# Changes at the interface of a nanobody designed against SixA

The target was the phosphohistidine phosphatase SixA from an unclassified Candidatus Omnitrophota bacterium: MKLYLMRHGDAVGPHEDPDRSLSAQGKLDVGKIAQFLKRARVQASEIFHSDKKRAKETAILVKSLINLPAKLTQRDCLGPDDPIDMIFNELTDRQEDLLIVGHLPFLPRLISKLVVGEEDKHVISLGTGTVVAMYRDASRHWQIVWVVSPELA

The starting nanobody was: QVQLVESGGGLVQAGGSLRLSCAASRRIFRIYYMAWFRQAPGKEREFVAKINWGEGDATYGDSVKGRFTISRDKGKNTVYLQMDSLKPEDTAVYYCAAATSYTPSTEPSAYAYWGQGTQVTVSS

The predicted pose of the binder on its target:
């Protein structure tokens, strides 16, 4: 099972937009990452995103720019500070490939739990717009396949 | 050994405003959260506000919600507390704290680094 974890693009400050939409730079970065994902032929049946506007806008842009026929699904359990347990447990037996658009420190906590079995290990650093590709093997072990930031795309 | 330095405390009349600042040492390896706590004489430290360092999202204690605003400037490695509509019960020593753990918390035990505190006194 393939899992893609993406941190949302850069967002404006709350004084500019109380809902913190994507900045101009955030849209450009998401565009760069989307071009890479299309070249890499990334596929997913569903895209999960948090209720934050910056995550929703990122998910919409990625889906549109790579013509991904994935269902967009907002999840209440993907906030920056939310417990990872619901998503971690769901991923244990999920068969369909998935893209999740989320936040710090939720995504690093989830990655740490998947790879090393503990959520408090500092195993990865994620800038905005970064995508982590992961694979669950037949033995239920999770591996990081690649990590790509917009600057590398 | 890593220092957090608060400033901006003082004496203010009820209904007034103060802005606290806390500069964090660049020697703190990874900050995930910055927070403000306060302690009135004879009381336990009380959670005031925290900010997710990377995302900028804020959480407030019930007694200060709507009156206080936490913010940060990552370039200056500094967290701020804007305190409006101050009340005599806001009188306390205010402490800046930094968490290097992923786990969000309002408990003092979750924060590895602490400032020396700054006195805020609100007269009626």
């Amino acid at each position: 099972m393939k899992l893609y974890l993406m941190r949302h693009g850069d967002a404006v400050g709350p004084h500019e937009d109380p809902d913190r939409s994507l900045s101009a730079q955030g849209k450009l970065d998401v565009g760069k990452i989307a071009q890479f994902l299309k070249r890499a032929r990334v596929q997913a049946s569903e895209i999960f995103h948090s209720d934050k506007k910056r995550a929703k806008e990122t998910a919409i842009l990625v889906k549109s720019l790579i013509n991904l026929p994935a269902k967009l699904t907002q999840r209440d359990c993907l906030g920056p500070d939310d417990p990872i347990d619901m998503i971690f447990n769901e991923l244990t037996d999920r068969q369909e490939d998935l893209l999740i658009v989320g936040h710090l420190p939720f995504l690093p906590r989830l990655i740490s739990k998947l790879v090393v079995g503990e959520e408090d290990k500092h195993v990865i650093s994620l800038g905005t717009g970064t995508v982590v590709a992961m694979y669950r093997d037949a033995s239920r072990h999770w591996q990081i396949v690649w990590v790509v930031s917009p600057e590398l795309a | 050994q890593v220092q957090l330095v608060e400033s901006g405390g003082g004496l203010v009349q009820a209904g007034g405003s103060l802005r606290l600042s806390c500069a964090a040492s660049r020697r703190i390896f990874r900050i995930y959260y910055m927070a403000w706590f306060r302690q009135a004489p004879g009381k336990e430290r009380e959670f005031v506000a925290k900010i997710n360092w990377g995302e900028g999202d804020a959480t407030y204690g019930d007694s200060v919600k709507g009156r206080f605003t936490i913010s940060r400037d990552k370039g200056k490695n500094t967290v701020y507390l804007q305190m409006d509509s101050l009340k005599p019960e806001d009188t306390a020593v205010y402490y800046c704290a930094a968490a290097t753990s992923y786990t969000p918390s309002t408990e003092p035990s979750a924060y590895a680094y602490w400032g020396q505190g700054t006195q805020v006194t609100v007269s009626s």

Nothing was measured in the laboratory: all structures and effects on binding are computed predictions. Residues are numbered sequentially along each chain, without an antibody numbering scheme.

The site consisted mostly of loops. Target Arg7, His8, Arg20, Arg54 and His103 formed a basic region that received binder Glu55 and Asp57, both in CDR2. Target Asp81 bonded to binder Tyr33, Lys50 and Asn52. Binder Tyr102, in CDR3, lay against target Pro105, Pro108, Arg109, Asp120 and His122. Each step altered the best design so far, called the template.

## Step 1: G56D and Y102M

The calculation strongly favored G56D with Y102M, and this variant became the template. In CDR2, Gly56 had only grazed target Arg20, whereas Asp56 rested against target Pro14. Met102 kept the tyrosine's packing except at target His122 and added a backbone hydrogen bond to target Asp120. A flexible methionine may suit this uneven surface, although either change could account for the gain.

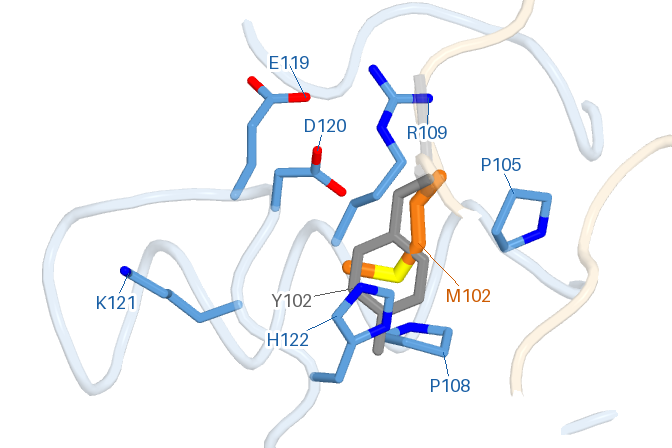
Y102M near target Pro105, Pro108, Arg109 and Asp120, with the old side chain gray, the new one orange and target residues blue. The close-ups each come from a single predicted structure, whose polar contacts are dashed; the text goes by what most predictions agree on, which may be fewer bonds.

## Step 2: M102V and P104A

M102V with P104A was strongly disfavored. Val102 lost target Pro105 and Pro108 and the backbone bond to Asp120, probably because it was too short to span the patch. Ala104 still touched target Asp81, but the salt bridge from binder Lys50 to that residue disappeared.

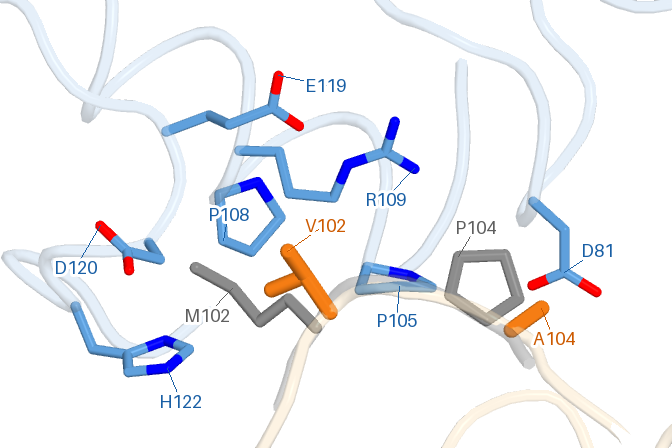
M102V and P104A with target Asp81, Pro105, Pro108 and Arg109.

## Step 3: K50R, G54P and A99K

K50R, G54P and A99K together were favored and carried forward. Arg50 preserved the salt bridge to target Asp81. Pro54 kept the backbone hydrogen bond to target Arg7 and added nonpolar contact with target Leu104, perhaps also stiffening CDR2. Position 99 in CDR3 made no lasting contact before or after. Elsewhere, binder Met102 reached target His122, while binder Ser101 lost a hydrogen bond to target Asp120.

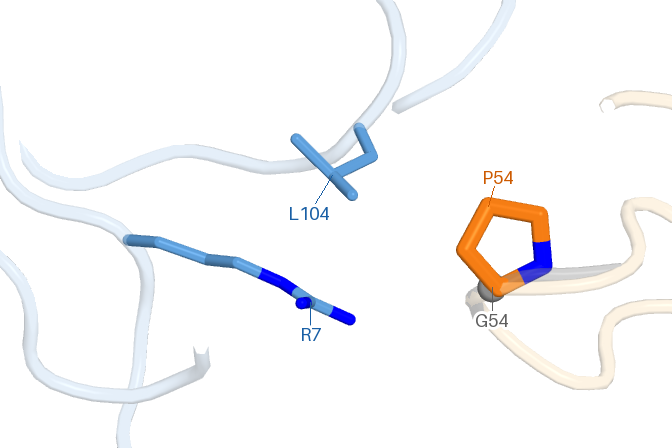
G54P beside target Arg7 and Leu104.

## Step 4: Y32T and M102Y

The calculation was essentially indifferent to Y32T with M102Y, so the template stayed. In CDR1, Tyr32 had covered target Pro105 and His122, while Thr32 only brushed Pro105. Tyr102 retained the methionine's contacts and added a hydrogen bond to target His122, which may have offset that loss.

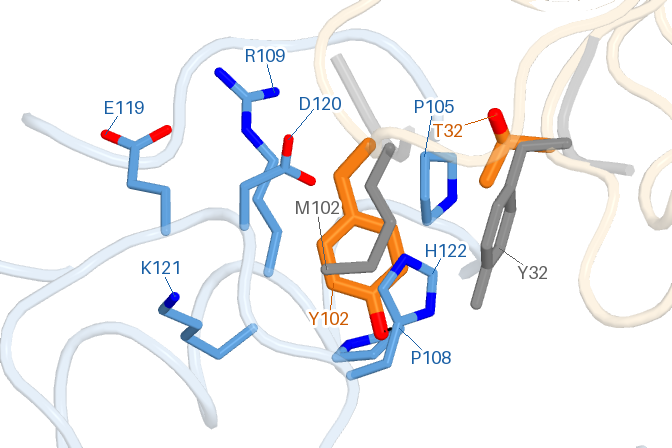
Y32T and M102Y around target Pro105 and His122.

## Step 5: P54Y and M102Y

Pairing P54Y with M102Y was heavily disfavored. Tyr54 still touched target Leu104 but lost the backbone bond to target Arg7, and binder Arg30 left target His122. Tyr102 reproduced the methionine's contacts, making position 54 the likelier cause.

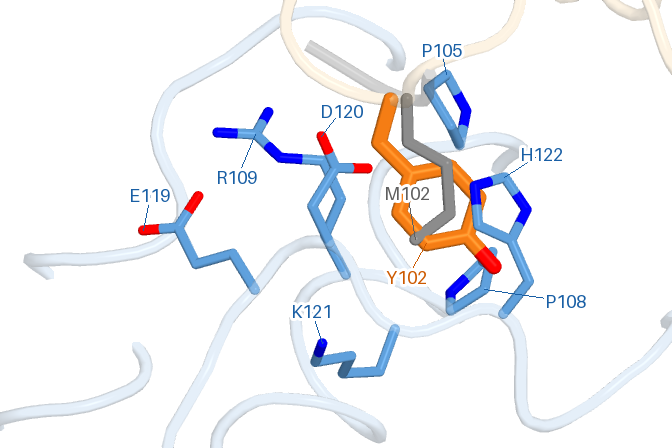
M102Y among target Pro105, Pro108, Arg109 and His122.

## Step 6: Y33H, D57N and T103G

Y33H, D57N and T103G were strongly disfavored, and the complex could not be modelled reliably. In the template, Tyr33 hydrogen-bonded to target Asp81 and Asp57 paired with target Arg20 and Arg54, while Thr103 was peripheral. Shortening the aromatic residue and neutralizing the acid may both have mattered.

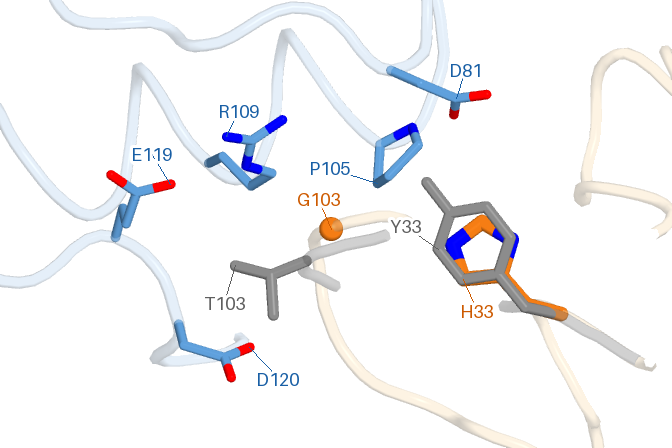
Y33H and T103G laid onto the template's pose, near target Asp81, Pro105 and Arg109.

## Step 7: R50K and M102Y

The double reversion R50K and M102Y was disfavored. Lys50 still formed the salt bridge to target Asp81, and Tyr102 kept its packing but lacked the backbone bond to target Asp120. That loss may have contributed, or arginine's broader charged group may engage Asp81 better.

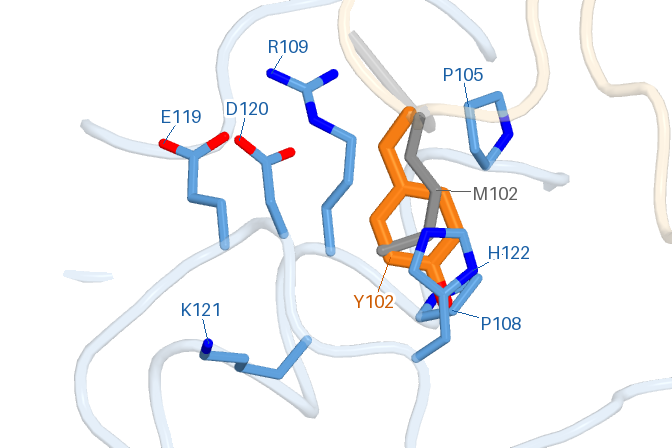
M102Y beside target Arg109, Asp120 and His122.

## Step 8: D57K, S101W and M102Y

The calculation strongly disfavored D57K, S101W and M102Y, finding no dependable binding geometry. Lysine put a positive charge where Asp57 had faced target Arg20 and Arg54, so repulsion is plausible. Tryptophan also added bulk where Ser101 had just skirted target Asp120.

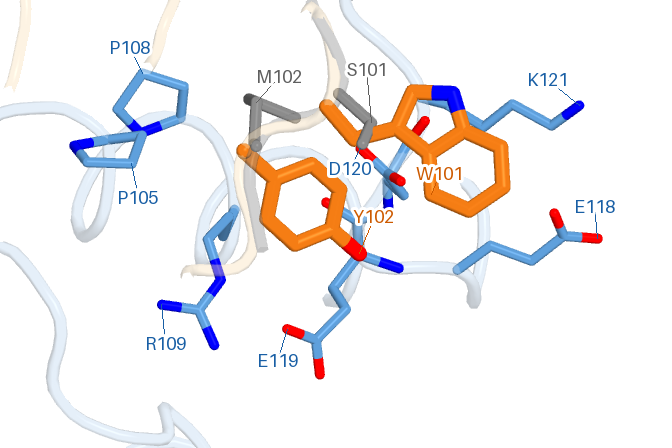
S101W and M102Y laid onto the template's pose, near target Glu119 and Asp120.

## Step 9: Y33G and P104Q

Y33G with P104Q was also disfavored by a wide margin, with the binder's placement uncertain. Both original residues had rested on target Asp81. Glycine removed the tyrosine's ring and hydroxyl, and glutamine may have loosened CDR3.

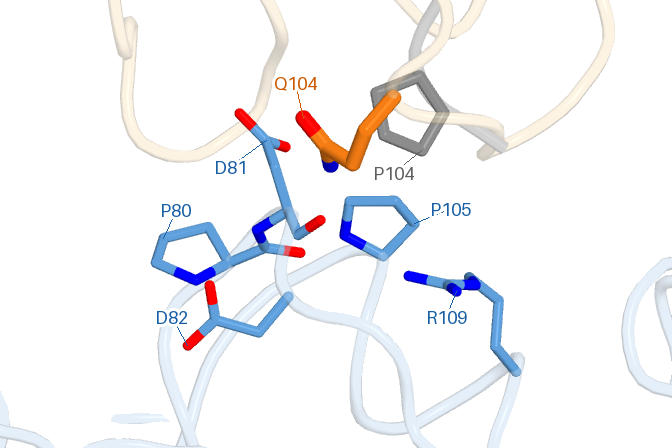
P104Q laid onto the template's pose, near target Asp81 and Pro105.

## Step 10: Y32K, Y33L and S101D

Combining Y32K, Y33L and S101D was strongly disfavored and gave no trustworthy complex. The changes removed the CDR1 rings that had lain on target Pro105, along with the hydroxyl that bonded to target Asp81. Asp101 might also have been repelled by target Asp120.

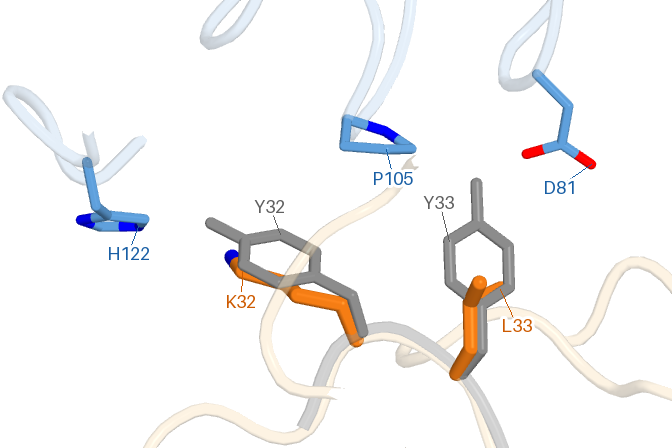
Y32K and Y33L laid onto the template's pose, with target Asp81, Pro105 and His122.

## Step 11: D56W and M102D

D56W with M102D was disfavored. Trp56 extended the contact from target Pro14 to Gly13 and Arg20, while binder Asp57 switched from target Arg20 to target Lys52. Asp102 gained a hydrogen bond to the backbone of target Asp120 but lost Pro108 and His122. Its charge also sat close to target Glu119 and Asp120, a likely penalty.

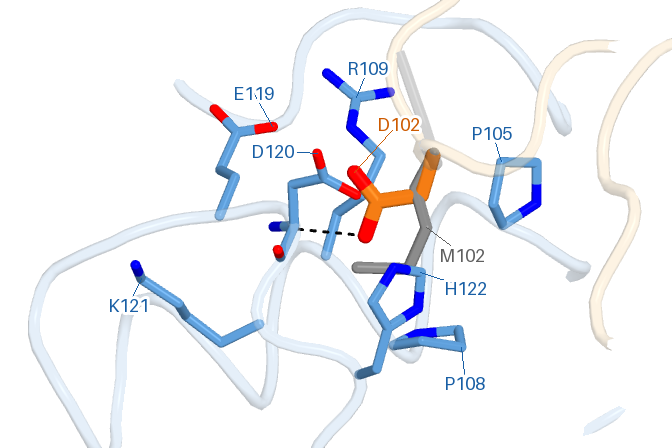
M102D near target Arg109, Glu119 and Asp120.

## Step 12: R30W and P54H

The calculation disfavored R30W with P54H. In CDR1, Arg30 had packed against and hydrogen-bonded to target His122, which Trp30 scarcely reached. His54 kept the contacts with target Arg7 and Leu104, so the cost may reflect weaker contact at His122 or the loss of proline's rigidity.

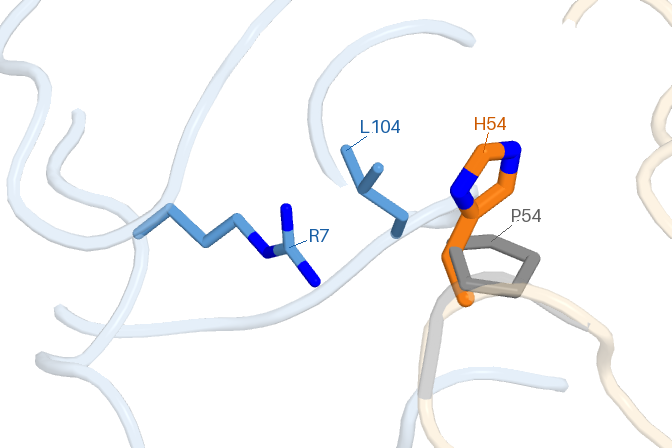
P54H beside target Arg7 and Leu104.

## Step 13: R30D, R50P and P104V

R30D, R50P and P104V were heavily disfavored, and no reliable arrangement emerged. Asp30 replaced a long partner of target His122 with a short acid, and Val104 replaced a proline resting on target Asp81. Pro50 could not form the salt bridge to Asp81 and may have distorted the binder's strand.

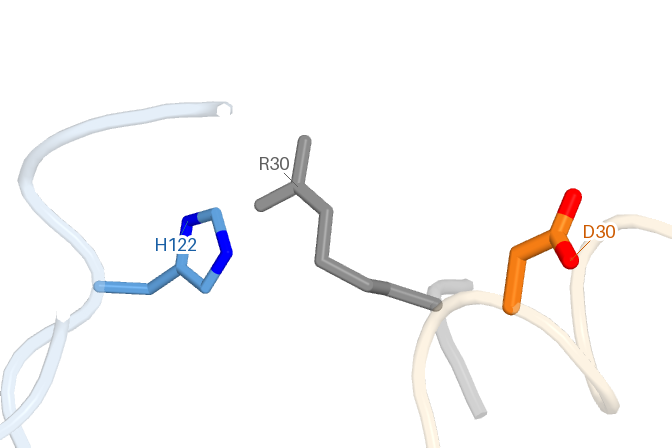
R30D laid onto the template's pose, near target His122.

## Step 14: Y33F and D57E

The conservative pair Y33F and D57E was disfavored. Phe33 kept its packing on target Asp81 and Pro105 but lacked the hydroxyl to bond with Asp81. The longer Glu57 retained target Arg54 but exchanged Arg20 for Lys52, and binder Arg30 lost its packing on target His122. Ring and charge alone were apparently not enough.

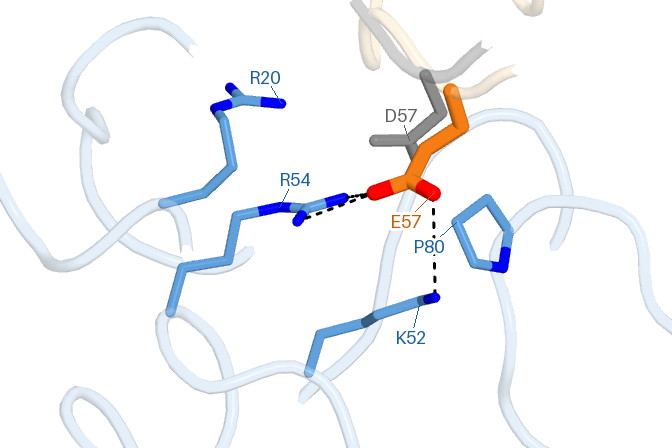
D57E among target Arg20, Lys52 and Arg54.

## Step 15: P54A, D56G and M102Y

The calculation strongly disfavored P54A, D56G and M102Y. Ala54 stayed against target Leu104 but lost the backbone bond to target Arg7, as Tyr54 had. Gly56 gave up target Pro14, Tyr102 lacked the backbone bond to target Asp120, and binder Tyr32 left target Pro105. The cost may have been spread across these losses.

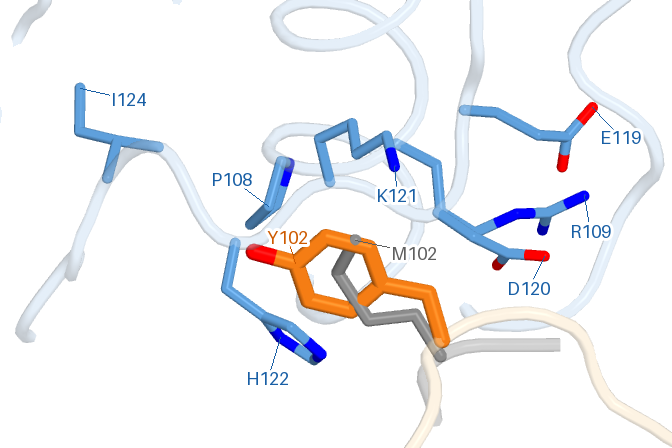
M102Y near target Pro108, Arg109, Asp120 and His122.

## Step 16: E55H and M102Y

E55H with M102Y was strongly disfavored, leaving the complex poorly defined. Glu55 had formed salt bridges with target Arg7 and Arg54 and hydrogen bonds with target His8, His103 and the Leu104 backbone. Histidine offered this basic pocket no negative charge. Because M102Y was tolerated in step 4, E55H was the probable cause.

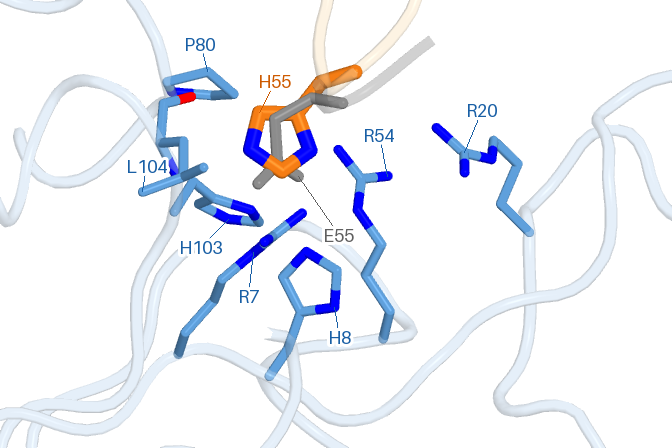
E55H laid onto the template's pose, among target Arg7, His8, Arg54 and His103.

## Step 17: Y32N and D57M

Y32N with D57M was disfavored. Asn32 made only glancing contact with target Pro105 and His122. Met57 lay on target Pro80 and Asp81, and binder Met102 gained a backbone bond to target Arg109. These contacts apparently did not compensate for the lost salt bridges to target Arg20 and Arg54.

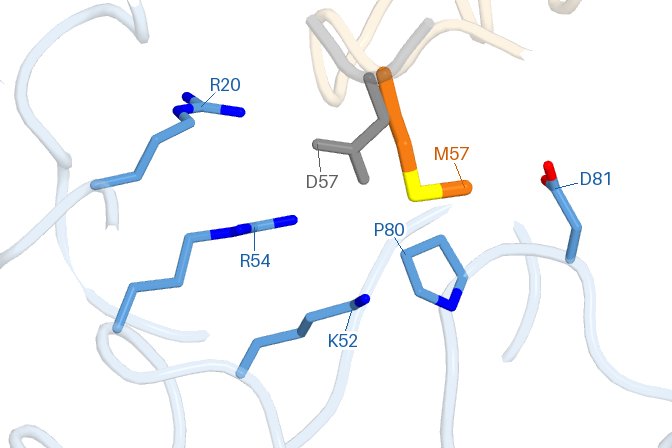
D57M with target Arg20, Arg54, Pro80 and Asp81.

## Step 18: F29G and Y32V

The calculation favored F29G with Y32V, and both were retained. Position 29 in CDR1 had no persistent target contact in either form. Val32 kept a nonpolar surface against target Pro105 but gave up His122. The contacts did not explain the improvement.

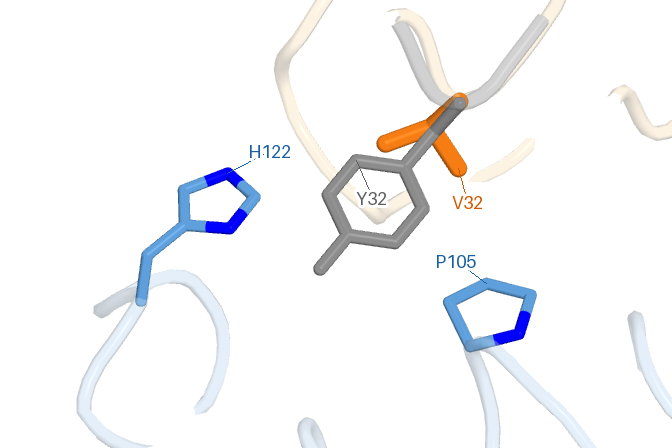
Y32V beside target Pro105 and His122.

## The resulting design

The step 18 variant was the best overall, strongly favored over the start and with a confidently predicted interface. It carried F29G, Y32V, K50R, G54P, G56D, A99K and Y102M.

Its sequence was: QVQLVESGGGLVQAGGSLRLSCAASRRIGRIVYMAWFRQAPGKEREFVARINWPEDDATYGDSVKGRFTISRDKGKNTVYLQMDSLKPEDTAVYYCAAKTSMTPSTEPSAYAYWGQGTQVTVSS

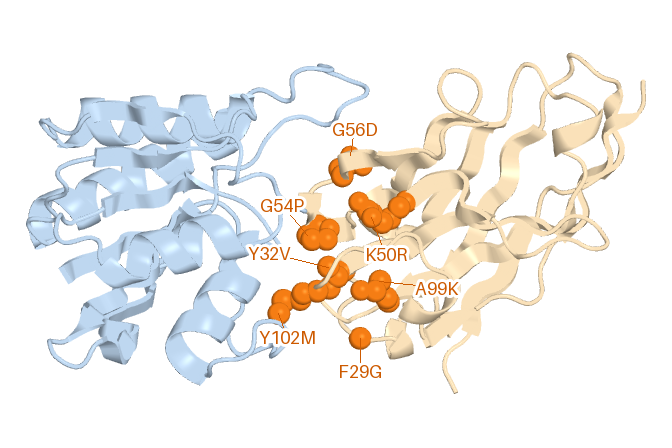
The final complex, with the target pale blue, the binder pale orange and side chains that differ from the start as orange spheres.

## What the predictions favor at this site

Changes were always made in groups, so preferences at single positions are inferred. The predictions favored acidic CDR2 residues in the target's basic region: Glu55 reaching target Arg7, His8, Arg54 and His103, and the shorter Asp57 bridging target Arg20 and Arg54. Alongside them, binder Pro54 met target Arg7 and Leu104, and binder Asp56 rested on target Pro14.

Around target Asp81, they favored hydrogen-bond donors and a positive charge, supplied by binder Tyr33, Asn52 and Arg50, with binder Pro104 packed alongside. The patch from target Pro105 to His122 suited a long, uncharged side chain at binder position 102, with methionine retained and tyrosine tolerated in one combination. Valine sufficed at binder position 32.

The predictions argued against removing the negative charge at binder position 55 or 57, replacing Tyr33 or Pro54, and placing a short or acidic residue at position 102, next to target Glu119 and Asp120.